# Side-chain replacements in a nanobody modelled against a TerB family protein

The target was a tellurite resistance TerB family protein from Hyphomicrobiales: MSALQDGLIWTMVLASAADRDLSPAEVDTMRDLVEHLPVFRGFKADRLPTVTEACATALVADGGLDKVTAFIRKTVPKRFGETAYALACDLIASEGQVRDTEIGVLDLLAELFDIDSLTCAALETAARARYAKP

The starting binder was a 122-residue nanobody: QVQLQESGGGLVQAGGSLRLSCAVSGSTSGILTMDWYRQAPGKQRELVASLILGRFTNYADSVKGRFTITRDNAKNTVYLQMNSLKPEDTAVYYCHAFQSFYRSGGPSENYWGQGTQVTVSS

A model of the two together, with the target as the first chain:
């Protein structure tokens, strides 16, 4: 369902370290995930710019963080909450450095999907391992 | 614990400019938004400007094009540049931060500064 896919993309936009426009590295990572993960099967990759721009636009509106959070809650069922969290971890790990706001985003997602701390730590560790550089 | 300290308020004539500062200290990990609110006498506190996730900005319609929120990470300071000031901008201005602690088992926290008075005369 494209609503789930849109919600997962909005999750990745929240986790990004860039200004309103995604950095080239973030775009590459997000495109790779969308093109290869089973949850994105059937998603037309040329929709990615439109979906990411919709998220950025919602964030800057009045109550934007709450509105974006509500959209993610509505479109991403709880059984995909760990998928959403893992995707956020991948975006953060691909940039190499974790910022204070990215820590806040992980807390927000854990609360949104009621993910226990052991699972959060496991997903974070796995992402760091996959994006470790030689 | 986050501590917020506003400065830069004062008396200014209509059409003038002021820059408010909010010095941020303490444990800042997990801060999601930094905001400026204002409260005029007899009015409810209203949101003026937000810095969301350290990079997205939002403004009340009444201040768009005149006010700009910015951040200096080196000084841990958030600014509100206020241009083309009007008498209706007269208020106490408050810095606000929202911080999440869910993964640490704590509640989310809201932090408020003491406020700084801005008075715009005709």
């Amino acid at each position: 369902m494209s609503a789930l896919q849109d919600g997962l993309i909005w999750t990745m936009v929240l986790a990004s370290a860039a200004d309103r426009d995604l950095s080239p590295a973030e775009v590459d990572t997000m495109r790779d995930l969308v093109e290869h993960l089973p949850v994105f099967r059937g998603f037309k990759a040329d929709r990615l710019p439109t979906v990411t721009e919709a998220c950025a636009t919602a964030l800057v509106a009045d109550g934007g963080l709450d509105k974006v959070t509500a959209f993610i809650r509505k479109t991403v069922p709880k059984r995909f909450g760990e998928t959403a969290y893992a995707l956020a971890c991948d975006l953060i790990a691909s940039e190499g450095q974790v910022r204070d706001t990215e820590i806040g985003v992980l807390d927000l997602l854990a609360e949104l999907f009621d993910i226990d701390s052991l699972t959060c730590a496991a997903l974070e560790t796995a992402a760091r391992a996959r994006y470790a550089k030689p | 614990q986050v501590q917020l300290q506003e400065s830069g308020g004062g008396l200014v004539q209509a059409g003038g400019s002021l820059r408010l500062s909010c010095a941020v200290s303490g444990s800042t990990s997990g801060i999601l938004t930094m905001d400026w609110y204002r409260q005029a006498p007899g009015k409810q506190r209203e949101l003026v400007a937000s810095l969301i996730l350290g990079r997205f900005t939002n403004y009340a319609d009444s201040v768009k094009g005149r006010f700009t929120i910015t951040r200096d990470n080196a000084k841990n300071t958030v600014y509100l540049q206020m241009n083309s000031l009007k008498p209706e901008d007269t208020a106490v201005y408050y810095c606000h931060a929202f911080q999440s602690f869910y993964r640490s088992g704590g509640p989310s926290e809201n932090y408020w500064g003491q406020g700084t008075q801005v008075t715009v005369s005709s």

The site on the target comprised helical residues, including Leu59, Leu65 and much of the stretch from Asp100 to Glu111, and loops around Asp19 and Asp62. Numbering was sequential along each chain, not by an antibody scheme. All structures and binding outcomes were computed, and none was measured.

Each step modified the reference, meaning the best design so far. The first reference, the starting nanobody, had no reliable pose on the target.

## Step 1: isoleucine 31 to valine

With valine replacing isoleucine 31 in CDR1, the binder was predicted to bind better. A pose emerged, although Val31 only grazed target Asp100 and Thr101, too little contact to explain the gain. This variant became the reference.

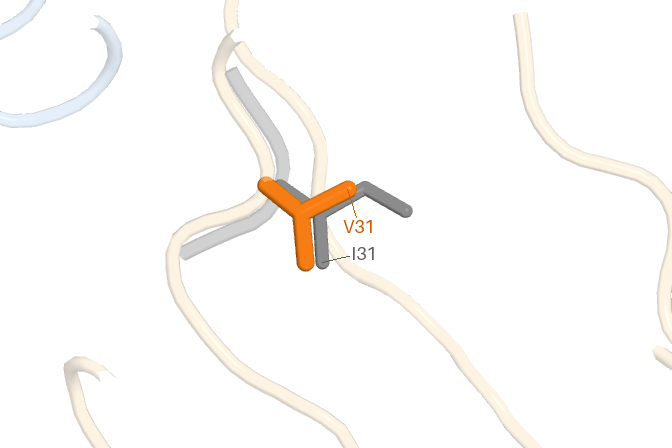
Isoleucine 31 to valine, with no target residue near enough to draw; close-ups show old side chains gray, new ones orange and target residues blue. Only one of the repeated predictions is pictured each time, with dashes for its possible hydrogen bonds; the discussion ignores those that don't recur across predictions.

## Step 2: phenylalanine 56 to glutamate

When phenylalanine 56 in CDR2 became glutamate, predicted binding weakened. The ring had rested on target Ala56, Leu59 and Val60, a nonpolar patch probably ill suited to a carboxylate. The variant had no reliable pose and was dropped.

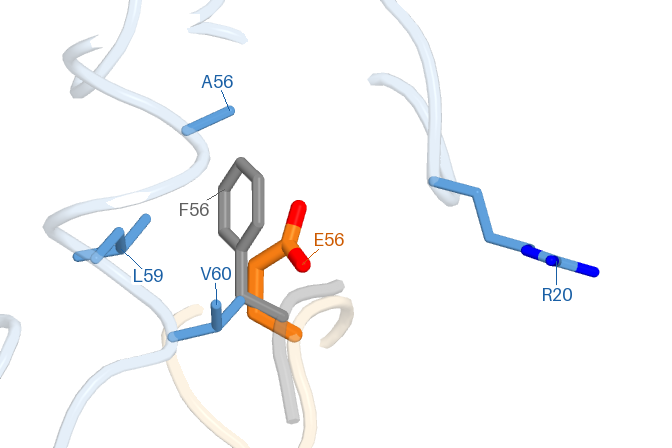
Phenylalanine 56 to glutamate, with target Arg20, Ala56, Leu59 and Val60.

## Step 3: leucine 53 to glutamine

As a variant of the reference, leucine 53 to glutamine was a much weaker predicted binder. This CDR2 leucine had packed against target Leu14 and Leu59, where a long polar side chain may have been hard to bury. The pose became uncertain, and leucine stayed.

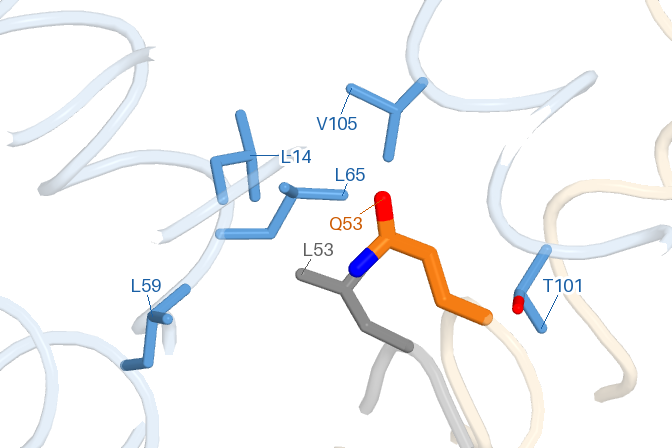
Leucine 53 to glutamine, with target Leu14, Leu59, Leu65, Thr101 and Val105.

## Step 4: asparagine 58 to aspartate, phenylalanine 101 to leucine

With Asp58 in CDR2 and Leu101 in CDR3, the binder was expected to bind worse. Asn58 had hydrogen-bonded to target Asp62, which an aspartate would tend to repel, while Phe101 had only brushed target Asp107. Repulsion was thus the likelier cause, though not tested alone. The pair gave no dependable pose and was discarded.

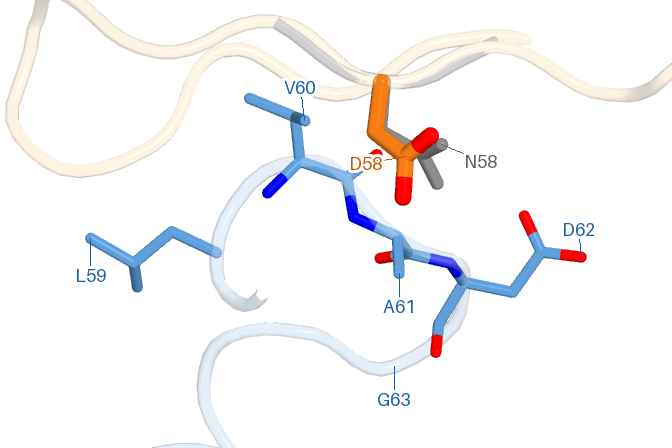
Asparagine 58 to aspartate, laid onto the earlier pose, with target Leu59 through Gly63.

## Step 5: tyrosine 102 to arginine, arginine 103 to alanine

When Arg102 and Ala103 entered CDR3, modelled binding declined. Tyr102 had lain against target Asp107, Ala110 and Glu111 and hydrogen-bonded to Asp114. Arg103 had formed salt bridges with target Asp107 and Glu124, hydrogen-bonded to Tyr85, and packed against Leu106, Ala110 and Cys120. Alanine could supply neither that reach nor that charge, which may explain why no clear pose remained. Neither replacement was kept.

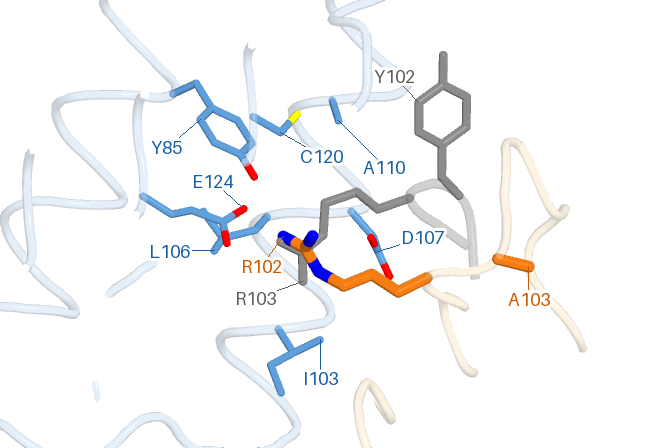
Tyrosine 102 to arginine and arginine 103 to alanine, laid onto the earlier pose, with target residues including Tyr85, Asp107 and Glu124.

## Step 6: glycine 30 to leucine, serine 100 to tyrosine

The variant carrying Leu30 and Tyr100 was a far weaker predicted binder than the reference. Gly30 in CDR1 had made a backbone-to-backbone hydrogen bond with target Asp100, and Ser100 in CDR3 had sat against target Asp107. Added bulk could have crowded either close approach. The pose was no longer trustworthy, and both small residues stayed.

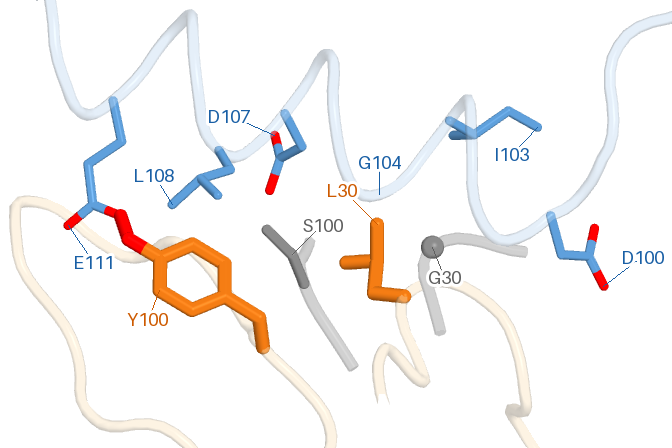
Glycine 30 to leucine and serine 100 to tyrosine, with target residues including Asp100, Gly104 and Asp107.

## Step 7: glycine 54 to aspartate, arginine 103 to phenylalanine

With Asp54 and Phe103 in place, the binder was predicted to bind much worse. Gly54 in CDR2 had lightly touched target Asp19 and Thr101, so aspartate probably brought like charges together. Phenylalanine offered bulk but could not reproduce the salt bridges of Arg103. Either could have cost the variant its pose, and it was set aside.

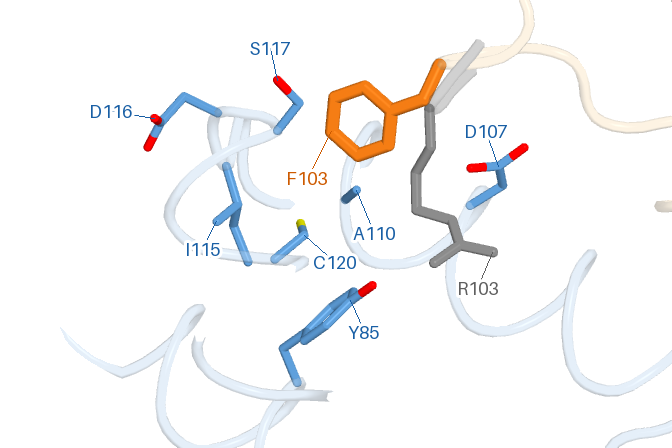
Arginine 103 to phenylalanine, with target residues including Tyr85, Asp107, Ala110 and Cys120.

## Step 8: phenylalanine 101 to lysine, tyrosine 102 to arginine

When Lys101 and Arg102 were introduced, predicted binding improved greatly. Lys101 merely skimmed target Glu111, as phenylalanine had skimmed Asp107. Arg102, however, formed salt bridges with target Glu111 and Asp114, which the neutral tyrosine could not, and hydrogen-bonded to the Ala110 backbone. Positive charge appeared to suit this acidic surface, pointing to Ala103 as the liability in step 5.

The pose also shifted: binder Ile52 gained target Leu65 and Phe56 gained Ala18, while CDR1 lost its hydrogen bonds to target Asp100. Both replacements entered the reference.

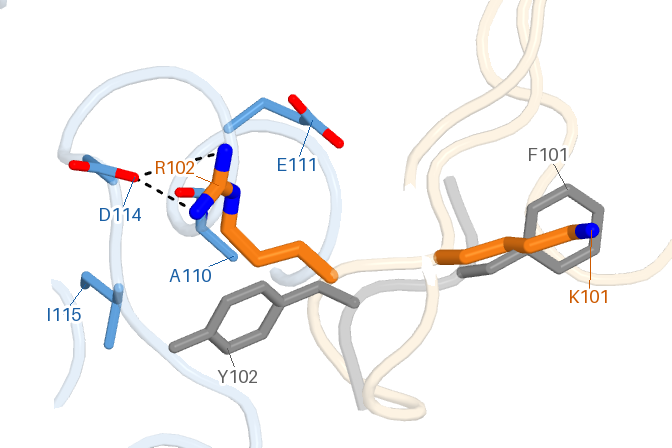
Phenylalanine 101 to lysine and tyrosine 102 to arginine, with the old binder laid onto the new pose beside target Ala110, Glu111, Asp114 and Ile115.

## Step 9: lysine 101 to leucine

As a variant of the reference, lysine 101 to leucine was predicted to bind about equally well. Leucine made no steady contact, and neighbouring Arg102 lost its packing on target Glu111 and its bond to the Ala110 backbone. The lysine therefore seemed dispensable in this pose, but it was retained.

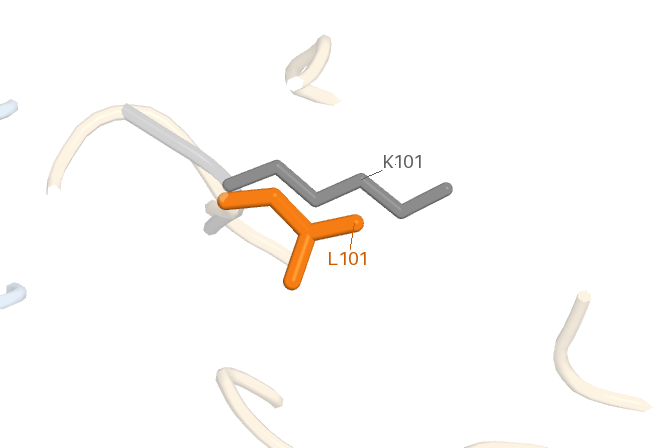
Lysine 101 to leucine, with no target residue near enough to draw.

## Step 10: leucine 32 to valine, phenylalanine 56 to threonine

With Val32 and Thr56 in place, the binder was expected to bind far worse. Leu32 in CDR1 had packed against target Gly104 and Asp107, and Phe56 against target Ala18, Leu59 and Leu65. The shorter, beta-branched replacements presumably left gaps, although their effects were not separated. No convincing pose was found, and the reference stood.

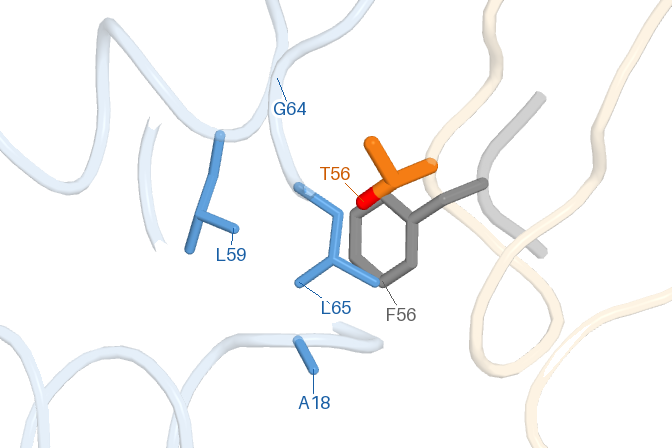
Phenylalanine 56 to threonine, with target Ala18, Leu59, Gly64 and Leu65.

## Step 11: leucine 53 to threonine, serine 100 to proline

When Thr53 and Pro100 were introduced, modelled binding strengthened. Ser100 had touched target Asp107 and hydrogen-bonded to Glu111; proline instead lay on target Gly104 and Leu108, a surface plausibly suited to its compact nonpolar ring. Leu53 had packed against target Leu65 and Gly104, whereas Thr53 made a backbone hydrogen bond to target Thr101. Polarity alone therefore seemed not to explain step 3, where glutamine's length may have mattered.

The pose shifted again. CDR1 regained its bonds to target Asp100, and binder Leu32 reached target Leu65, which Phe56 left. The pair was carried forward, with neither separately credited.

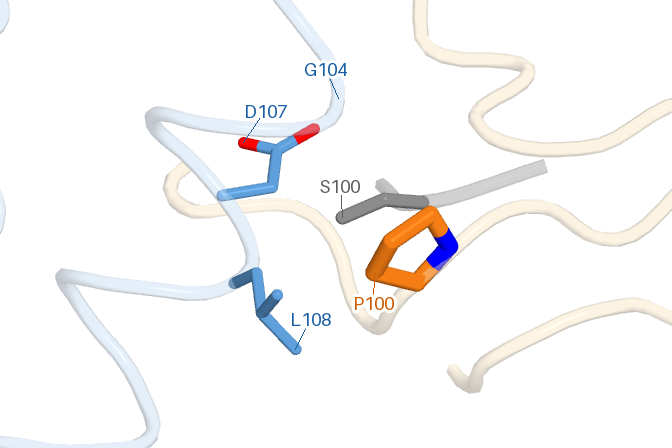
Serine 100 to proline, with the old binder laid onto the new pose beside target Gly104, Asp107 and Leu108.

## Step 12: proline 100 to valine, lysine 101 to leucine

The variant with Val100 and Leu101 was a much weaker predicted binder. Valine met target Asp107 in place of Gly104 and Leu108, and leucine gave up the lysine's packing on target Glu111. Despite some gains elsewhere, the hydrogen bonds from binder Gly30 to target Asp100 and from binder Arg103 to target Tyr85 disappeared. Losing proline's rigidity was the likelier cause, since Leu101 had been tolerated, albeit in an earlier pose. Both were dropped.

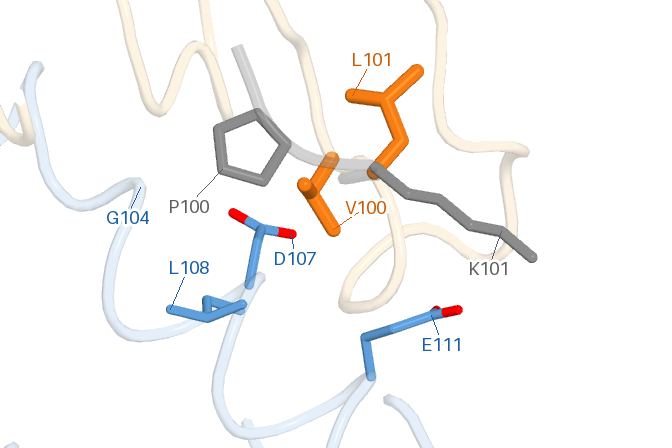
Proline 100 to valine and lysine 101 to leucine, with target Gly104, Asp107, Leu108 and Glu111.

## Step 13: isoleucine 52 to leucine

With leucine replacing isoleucine 52 in CDR2, the binder was predicted to bind worse. Both isomers packed against target Leu59 and Leu65, but binder Asn58 lost its hydrogen bond to the target Leu59 backbone. The different branching may have nudged the loop. Isoleucine was kept.

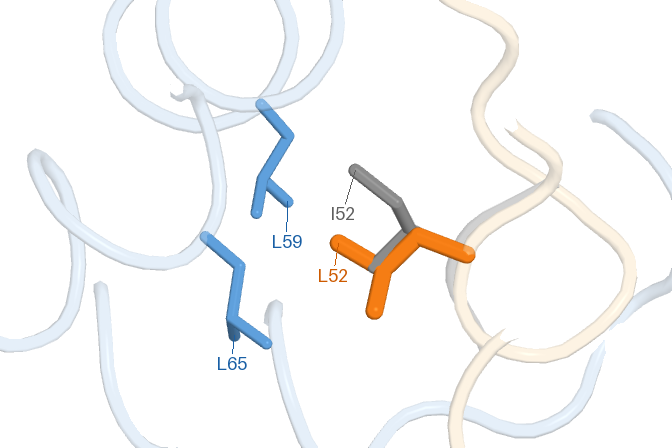
Isoleucine 52 to leucine, with target Leu59 and Leu65.

## Step 14: serine 29 to threonine, phenylalanine 98 to tyrosine

When Thr29 and Tyr98 were introduced, computed binding improved. Ser29 in CDR1 had only grazed target Asp100 and Ile103, whereas threonine packed against Ile103, plausibly through its extra methyl group. Neither aromatic at CDR3 position 98 made steady contact, though an indirect effect remained possible. Binder Leu32 also gained target Leu108, and Pro100 gained Asp107. This variant became the reference.

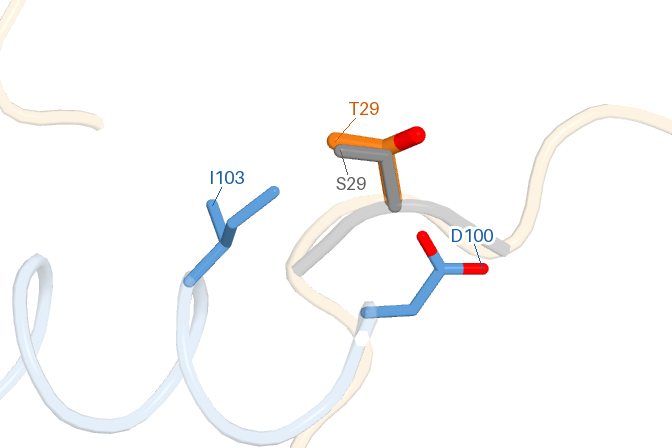
Serine 29 to threonine, with target Asp100 and Ile103.

## Step 15: phenylalanine 56 to glutamate

As a variant of the updated reference, phenylalanine 56 to glutamate was a far weaker predicted binder. The ring had covered target Ala56 and Leu59; glutamate lay against Leu59 and Val60, and binder Asn58 lost its hydrogen bonds to their backbones. As in step 2, charge appeared unsuited to this nonpolar patch. Phenylalanine stayed.

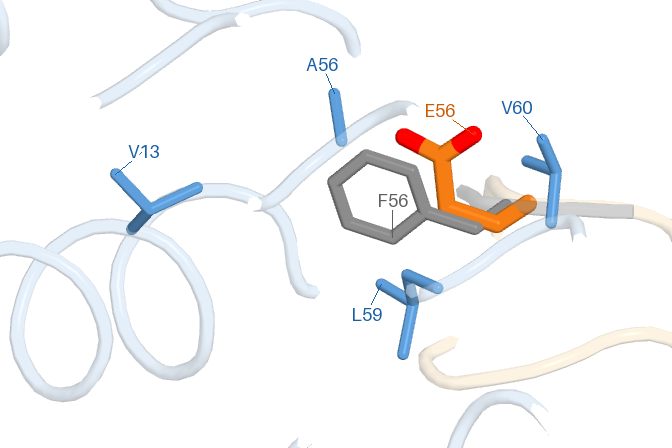
Phenylalanine 56 to glutamate, with target Val13, Ala56, Leu59 and Val60.

## Step 16: lysine 101 to asparagine, arginine 102 to tyrosine

With Asn101 and Tyr102 in place, the binder was expected to bind worse. Asparagine lost the lysine's packing on target Glu111. Arg102 by then only brushed target Asp107, while tyrosine packed against Ala110, Glu111 and Asp114 and hydrogen-bonded to the last. These added contacts did not explain the decline, which may have reflected two fewer positive charges near an acidic surface, or binder Pro100 leaving target Gly104. The reference was unchanged.

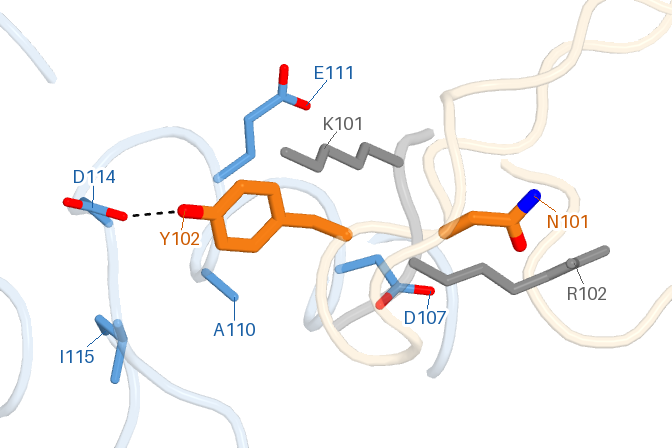
Lysine 101 to asparagine and arginine 102 to tyrosine, with target residues including Asp107, Glu111 and Asp114.

## The final design and the target's preferences

The best design came from step 14: QVQLQESGGGLVQAGGSLRLSCAVSGSTTGVLTMDWYRQAPGKQRELVASLITGRFTNYADSVKGRFTITRDNAKNTVYLQMNSLKPEDTAVYYCHAYQPKRRSGGPSENYWGQGTQVTVSS

It differed from the start by Thr29, Val31, Thr53, Tyr98, Pro100, Lys101 and Arg102, and was predicted to bind far better, with a confidently modelled interface.

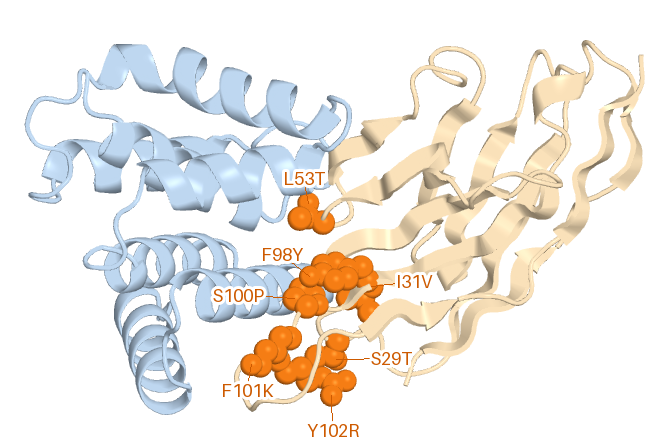
The final complex, with the target pale blue, the binder pale orange and side chains differing from the start as orange spheres.

The predictions favored nonpolar side chains against the target's hydrophobic residues: binder Phe56 on Ala56 and Leu59, Ile52 on Leu59 and Leu65, and Leu32 on Leu65, Val105 and Leu108. Compact residues suited the close approaches, with binder Thr29 on target Ile103, Pro100 on Gly104 and Leu108, and Thr53 bonded to Thr101. Binder Thr28 and Gly30 hydrogen-bonded to target Asp100, and Asn58 to the backbone of target Leu59 through Ala61.

Positive charge was favored in CDR3, most clearly at Arg103, which bridged target Asp107 and Glu124, with Lys101 and Arg102 seemingly contributing less specifically. Binder Arg55, never varied, hydrogen-bonded to target Ser16 and the Ala18 and Arg20 backbones.

The predictions argued against glutamate at binder position 56, glutamine at 53 and leucine at 52. On the less certain evidence of paired replacements, they also disfavored aspartate at 54 or 58, bulk at 30 or 100, shorter side chains at 32 or 56, and the loss of Pro100 or Arg103.